Interviewer: The target is an HTH cro/C1-type domain-containing protein, possibly just one domain of it, and the binder is a nanobody directed at a mostly helical site.

Target sequence: MNNFTEVLDTITRLIDSKKVSNYRIQKDTGVSYGAISELRNGKRKIKNLTLDTAEKLYNYQKQIDKENE

Starting nanobody: EVQLLESGGGEVQPGGSLRLSCAASGFTFSQYIMSWYRQAPGKQREWVSTITPGGFMLYAESVKGRFTISRDNAKNTLYLQMSSLRAEDTAVYYCAKNRNPFYFSGLYDPDYWGQGTLVTVKP

The two are predicted to dock like this:
């Protein structure tokens, strides 16, 4: 079952992006710099994020998407 | 123990509306991710919508703008408001409770299902 692919893909786009720094993500979302760094270097998996963190990152990338329309 | 009982299914004309309910018991409803799935005859069960304890709502692309998920934590009830119904929405609709209330992986991990309620949209 391929549930929630859109959420996973959206957060992955943010993590893989070179356009937004860890610092900017922390400042704009409140998600710690360290958590973002671990996601970007592969030490942490998106599936192991808290729901609160996942929601913040998802909404942030969706806002970026909307602004780039 | 954990029980999920769907209701509100029925026959409806194309363009019509239905509201599904899911009465939940046996767990702290307000702390869990809840989802709707559906299964059309001869097809695999597919995800429809999810709502988190914090109110984060997600929808399958095929239902965005037509379906609205909601929950009433005081009544331990999950809802799916369906509008602009189409023949392709015909399916048995299932309420699902996810295992993990705290982690993103809970969005992928339903552990209990209701018995389902049939929605038939006439051709």
């Amino acid at each position: 079952m391929n549930n929630f692919t859109e959420v996973l893909d959206t957060i992955t786009r943010l993590i893989d992006s070179k356009k937004v720094s860890n610092y900017r993500i922390q400042k704009d979302t409140g998600v710690s710099y360290g958590a973002i760094s671990e996601l970007r270097n592969g030490k942490r998996k998106i599936k192991n994020l808290t729901l609160d963190t996942a929601e913040k990152l998802y909404n942030y990338q969706k806002q970026i998407d909307k602004e780039n329309e | 123990e954990v029980q999920l009982l769907e209701s509100g299914g029925g026959e409806v004309q194309p363009g019509g509306s239905l509201r599904l309910s899911c009465a939940a018991s046996g767990f702290t409803f307000s702390q869990y991710i809840m989802s709707w799935y559906r299964q059309a005859p001869g097809k695999q069960r597919e995800w429809v919508s999810t709502i988190t304890p914090g109110g984060f709502m997600l929808y399958a692309e095929s239902v965005k703008g037509r379906f609205t998920i909601s929950r009433d934590n005081a009544k331990n009830t999950l809802y799916l408001q369906m509008s602009s119904l189409r023949a392709e929405d015909t399916a048995v609709y299932y309420c699902a409770k996810n295992r993990n209330p705290f982690y993103f992986s809970g969005l992928y991990d339903p552990d209990y299902w209701g018995q389902g309620t049939l929605v038939t949209v006439k051709p």

What forms the site?

Designer: Numbering each chain sequentially, it joins the target's N-terminal stretch, around Phe4, with its segment from Ile46 to Tyr58. The binder's CDR2 and CDR3 supply most contacts. All structures and binding effects here are a model's predictions, with nothing measured.

Interviewer: What do Ser35Gly, Thr50Gln, Phe102Val and Ser105Ala do to the binder?

Designer: Together they are predicted to be damaging, so the start remains the running best. Binder Phe102 and Ser105 originally form backbone hydrogen bonds with target Leu51 and Lys47. The mutant has no reliable pose, leaving the cause unclear.

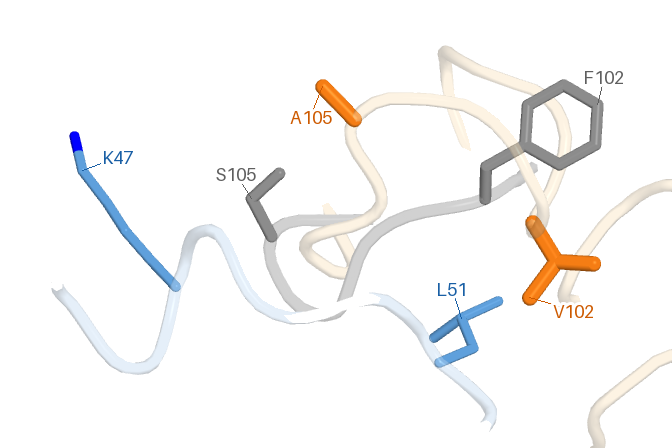
Phe102Val and Ser105Ala are overlaid on the earlier pose, with old side chains gray, new ones orange, and target Lys47 and Leu51 blue. In every panel, a dashed line is a polar contact in that particular model; a bond that most other predictions lack is treated as absent in the text.

Interviewer: And Thr52Ser, Phe104Leu and Leu107Ile?

Designer: This mutant is predicted to be strongly advantageous and becomes the running best. In CDR3, Leu104 trades target Val7 and Leu8 for Phe4 and Leu51, and adds a backbone bond with Lys47. Binder Ile107 keeps target Phe4 but loses Leu51, which binder Ser52 now grazes. Leucine at 104 may seat the loop better, though no mutation is isolated.

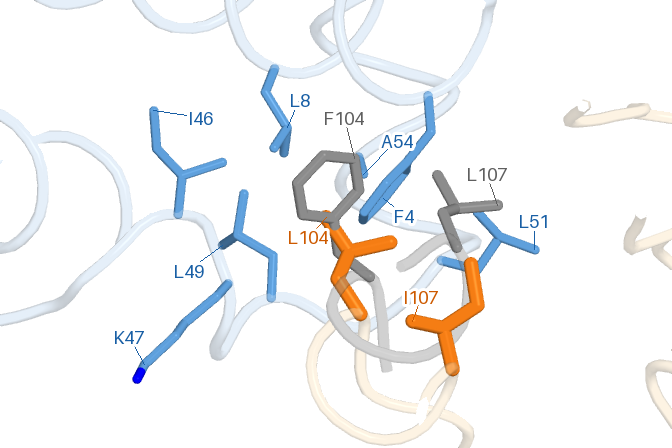
Phe104Leu and Leu107Ile appear with target Phe4, Lys47 and Leu51.

Interviewer: What about Ile33Trp, Pro101Gln, Phe102Asn and Leu104Glu?

Designer: They are predicted to be severely damaging, with no dependable pose. Binder Ile33, Phe102 and Leu104 previously rest against target Leu51. Burying glutamate in that hydrophobic patch is probably costly.

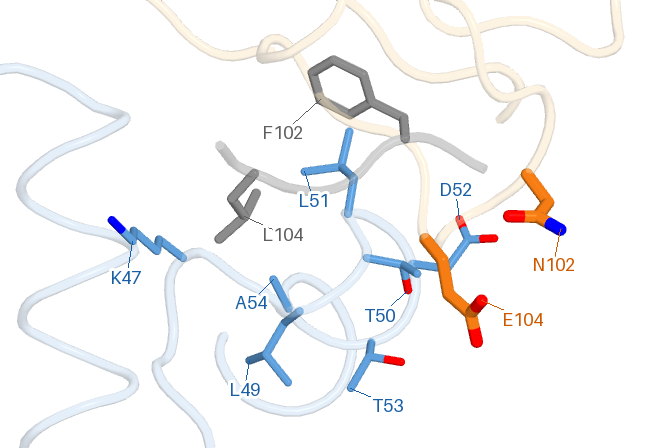
Leu104Glu and Phe102Asn are overlaid on the earlier pose near target Leu49 and Leu51.

Interviewer: How do Met57Ile, Leu58Ile, Phe102Leu and Tyr103Lys fare?

Designer: Predicted to be advantageous, all four enter the running best. In CDR2, Ile57 gains a backbone bond to target Asn2, Ile58 stays against target Phe4, and Tyr59 picks up target Met1. Binder Leu102 keeps only the backbone bond with target Leu51, while binder Lys103 moves from target Thr50 to Asn48. A better fit along the target's N-terminus may explain the gain.

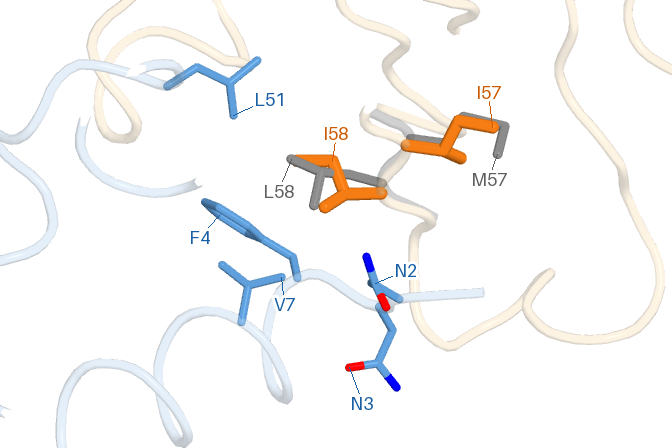
Leu58Ile and Met57Ile appear with target Asn2 and Phe4.

Interviewer: Phe56Met, Ile58Leu and Leu104His?

Designer: That set is predicted to be very damaging and cannot be placed reliably. Binder Phe56 normally covers target Val7, Leu51, Glu55 and Tyr58. Losing its ring while making position 104 more polar could disturb two hydrophobic contacts at once.

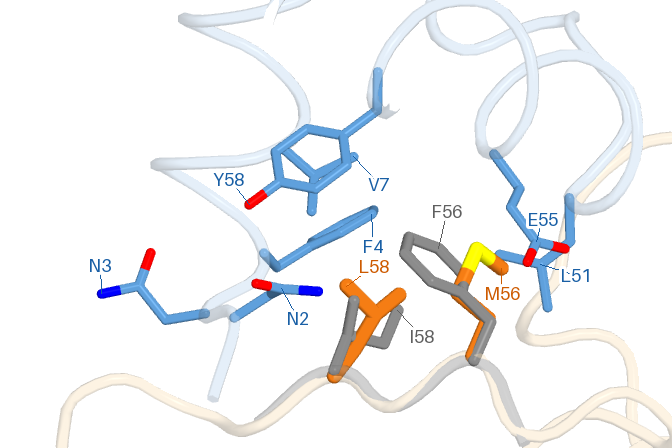
Phe56Met and Ile58Leu are overlaid on the earlier pose near target Phe4 and Tyr58.

Interviewer: What follows from Ile57Ala, Pro101Gly and Lys103Leu?

Designer: A heavily damaging effect is predicted. Binder Ala57 loses the bond to target Asn2, and binder Tyr59 its bond with target Phe4. Binder Leu103 shifts to target Thr50. New contacts, including binder Ser52 bonding to target Asp52, apparently cannot compensate.

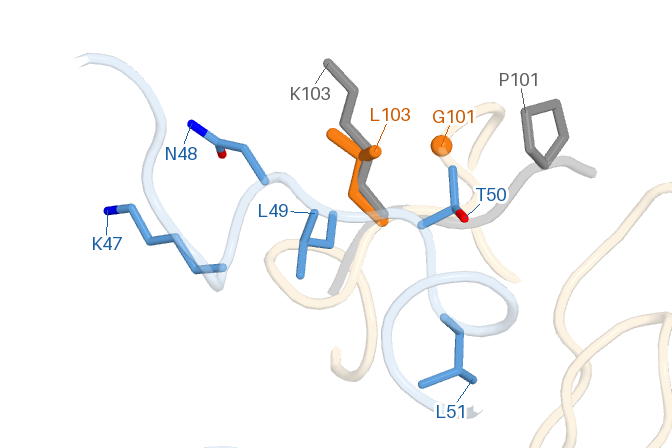
Lys103Leu and Pro101Gly appear with target Asn48 and Thr50.

Interviewer: And Ile58Asn, Leu102Pro, Leu104Phe and Tyr108Asn?

Designer: These are predicted to be severely damaging, and the pose is uncertain. Both asparagines replace side chains lying against target Phe4. Proline lacks an amide hydrogen and might disrupt the backbone pairing with target Leu51.

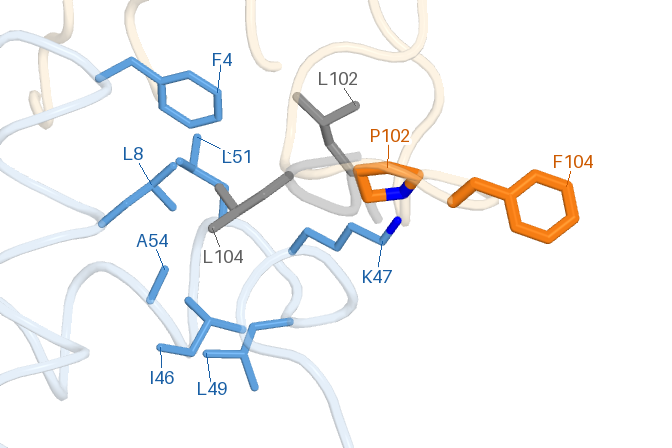
Leu104Phe and Leu102Pro are overlaid on the earlier pose near target Phe4 and Leu51.

Interviewer: What about Leu102Phe, Ser105Gly and Gly106Asp?

Designer: The trio is predicted to be strongly damaging. Binder Gly105 keeps the backbone bond with target Lys47 but loses the packing, and binder Asp106 finds no steady partner. CDR2 also loses backbone bonds to target Asn2 and Phe4, which the local contacts do not explain.

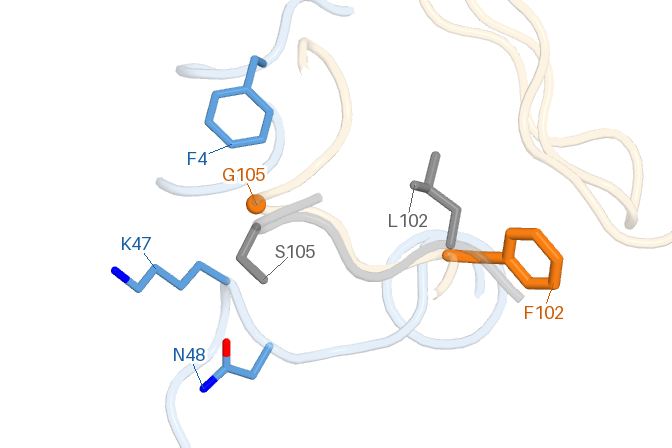
Leu102Phe and Ser105Gly appear with target Lys47 and Asn48.

Interviewer: Phe56Asn, Ile58Thr, Tyr59His and Leu104Phe?

Designer: Very damaging, by prediction, with no trustworthy pose. Smaller polar side chains at binder positions 56 and 58 would probably cover target Val7, Leu51 and Phe4 poorly.

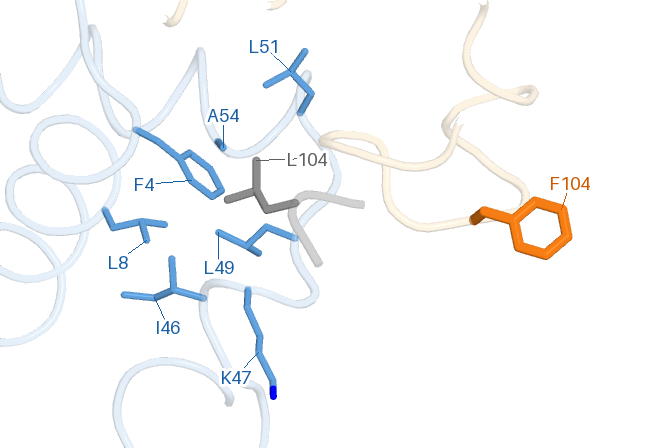
Leu104Phe is overlaid on the earlier pose near target Phe4 and Ile46.

Interviewer: How about Ile57Ala, Leu102Phe and Ser105Ala?

Designer: This mutant is predicted to be highly damaging. Both mutated CDR3 residues retain their contacts, but binder positions 57 and 59 lose their bonds to target Asn2. That suggests the trouble lies along CDR2.

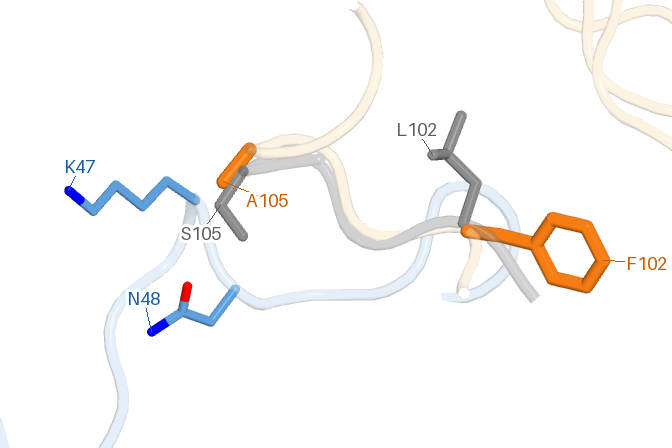
Ser105Ala and Leu102Phe appear with target Lys47 and Asn48.

Interviewer: And Leu102Val, Leu104Val, Ile107Asn and Tyr108Leu?

Designer: They are predicted to be severely damaging, and no clear pose emerges. Binder Leu104, Ile107 and Tyr108 all touch target Phe4 in the running best, so shorter or more polar replacements may leave that ring exposed.

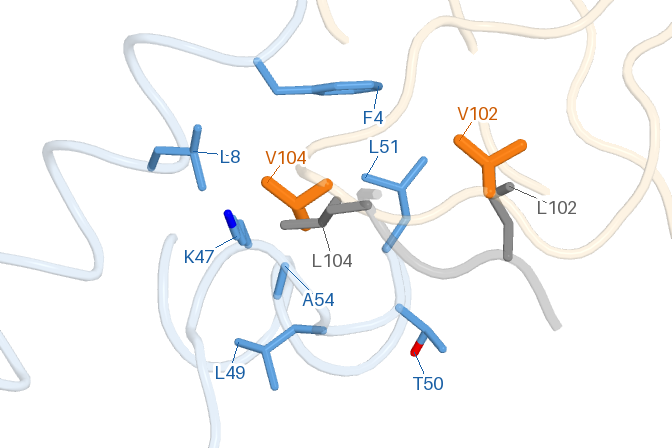
Leu104Val and Leu102Val appear with target Phe4 and Leu51.

Interviewer: What do Phe56Val, Leu102Tyr and Lys103Ile do?

Designer: Their predicted effect is strongly damaging, with placement unresolved. Valine probably cannot span target Val7, Leu51, Glu55 and Tyr58 as phenylalanine does, though binder Lys103's contact with target Asn48 is also at stake.

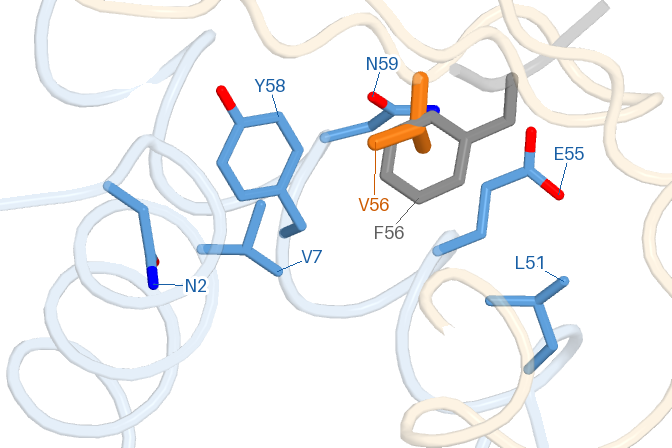
Phe56Val appears with target Val7, Glu55 and Tyr58.

Interviewer: Ile57Thr, Ile58Tyr, Tyr59Asn and Ser105Thr?

Designer: The combination is predicted to be very damaging and lacks a reliable pose. It rewrites the CDR2 stretch lying along target Met1 to Phe4, where a bulky tyrosine at binder position 58 might crowd the backbone pairing.

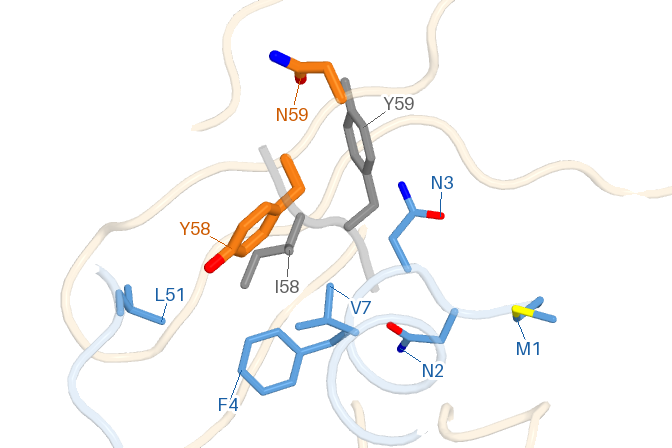
Ile58Tyr and Tyr59Asn appear with target Met1, Asn2 and Phe4.

Interviewer: How do Ser52Gly, Phe56Asp, Ile57Phe and Ser105Asp fare?

Designer: Heavily damaging is the prediction, without a settled pose. Aspartate replaces the ring of binder Phe56 with a negative charge, which plausibly suits neither target Leu51 nor the acidic Glu55 nearby.

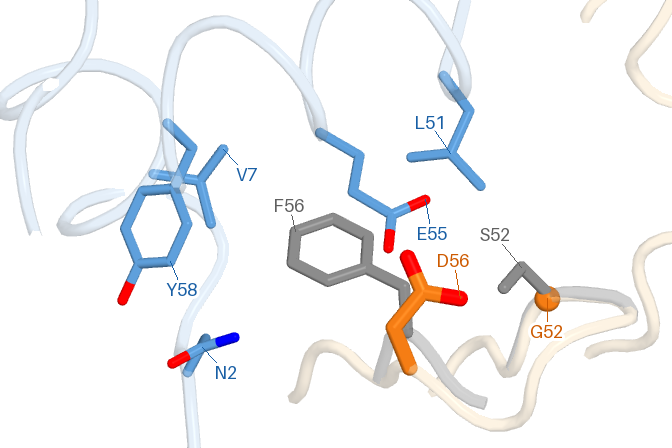
Phe56Asp and Ser52Gly are overlaid on the earlier pose near target Leu51 and Glu55.

Interviewer: What about Ile57Leu, Leu102Gln, Leu104Val and Ser105Glu?

Designer: These are predicted to be strongly damaging, and the pose shifts. Binder Val104 loses target Ile46, Ala54 and the backbone bond with Lys47, suggesting valine is too short. Binder positions 57 and 59 also release the target's N-terminus.

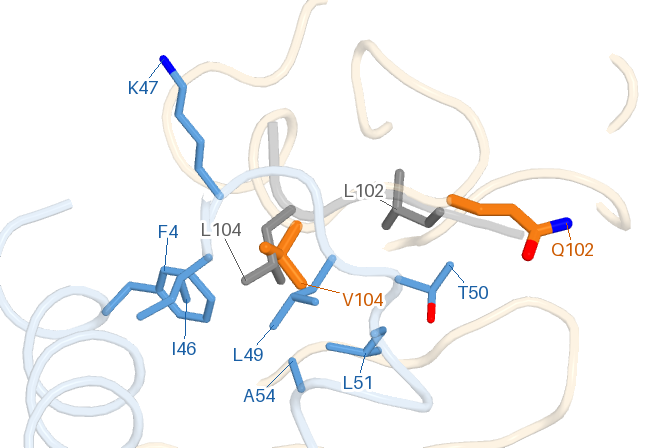
Leu104Val and Leu102Gln appear with target Ile46, Leu51 and Ala54.

Interviewer: And Ile57Ala, Pro101Gly, Leu102Phe and Ser105Gly?

Designer: The mutant is predicted to be highly damaging. Backbone bonds survive at the mutated positions, but binder Gly105 no longer packs against target Lys47, and binder Tyr59 loses its bond with target Phe4. Two extra glycines may loosen CDR3.

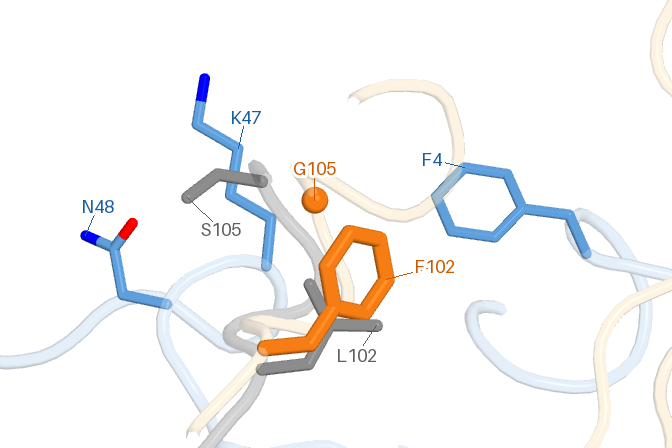
Leu102Phe and Ser105Gly appear with target Phe4 and Lys47.

Interviewer: Ser52Phe, Ile57Ser, Tyr59Val and Lys103Met?

Designer: Together they are predicted to be severely damaging, with no convincing pose. Binder Ser52 only brushes target Leu51 and Glu55, and phenylalanine may not fit there. Valine could also forfeit binder Tyr59's contact with target Met1.

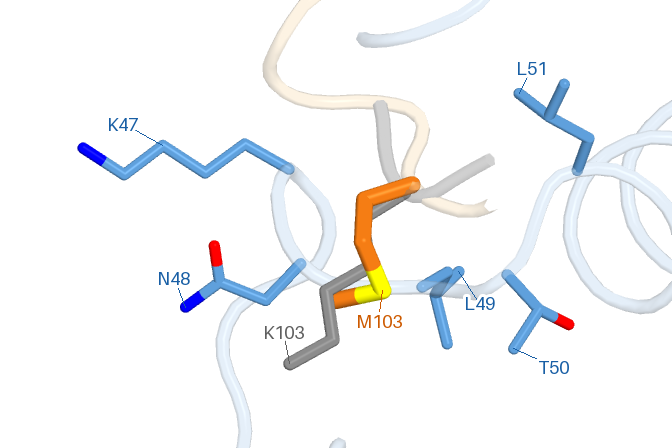
Lys103Met appears with target Asn48 and Thr50.

Interviewer: Which design is best overall?

Designer: The one carrying Thr52Ser, Met57Ile, Leu58Ile, Phe102Leu, Tyr103Lys, Phe104Leu and Leu107Ile. Against the start, this set is predicted to be strongly advantageous, with moderate confidence in the modelled interface.

Its sequence: EVQLLESGGGEVQPGGSLRLSCAASGFTFSQYIMSWYRQAPGKQREWVSTISPGGFIIYAESVKGRFTISRDNAKNTLYLQMSSLRAEDTAVYYCAKNRNPLKLSGIYDPDYWGQGTLVTVKP

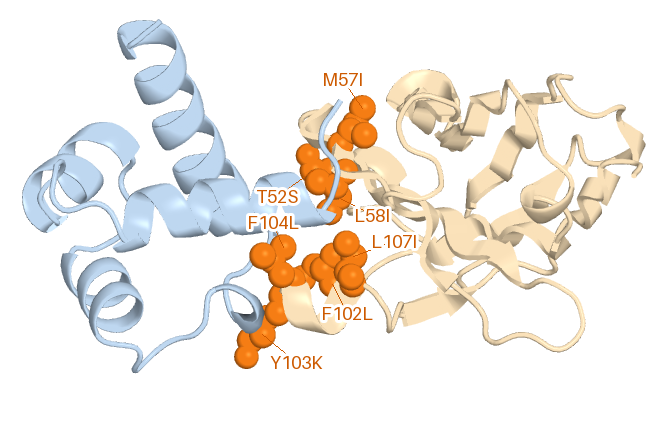
The final complex shows the target pale blue, the binder pale orange, and side chains differing from the start as orange spheres.

Interviewer: What does this target want from a binder?

Designer: The predictions favor hydrophobic packing flanked by backbone hydrogen bonds. Binder Leu104 sits among target Phe4, Ile46, Leu51 and Ala54, while the binder's aromatic Phe56 covers target Val7, Leu51, Glu55 and Tyr58. Binder Trp47, Ile58, Ile107 and Tyr108 surround target Phe4 with aliphatic and aromatic surface.

On one flank, binder Ile57 and Tyr59 bond through their backbones to the target's N-terminus. On the other, binder Leu102, Leu104 and the small Ser105 pair with the backbone of target Leu51, Leu49 and Lys47.

Because the mutations come in groups, individual preferences remain inferences. The predictions favor avoiding polar, charged or shorter side chains at binder positions 56 and 104, polar replacements around target Phe4, and extra glycines in CDR3. They also favor preserving both backbone bonds of binder Tyr59, since every damaging mutant that retains a pose loses at least one.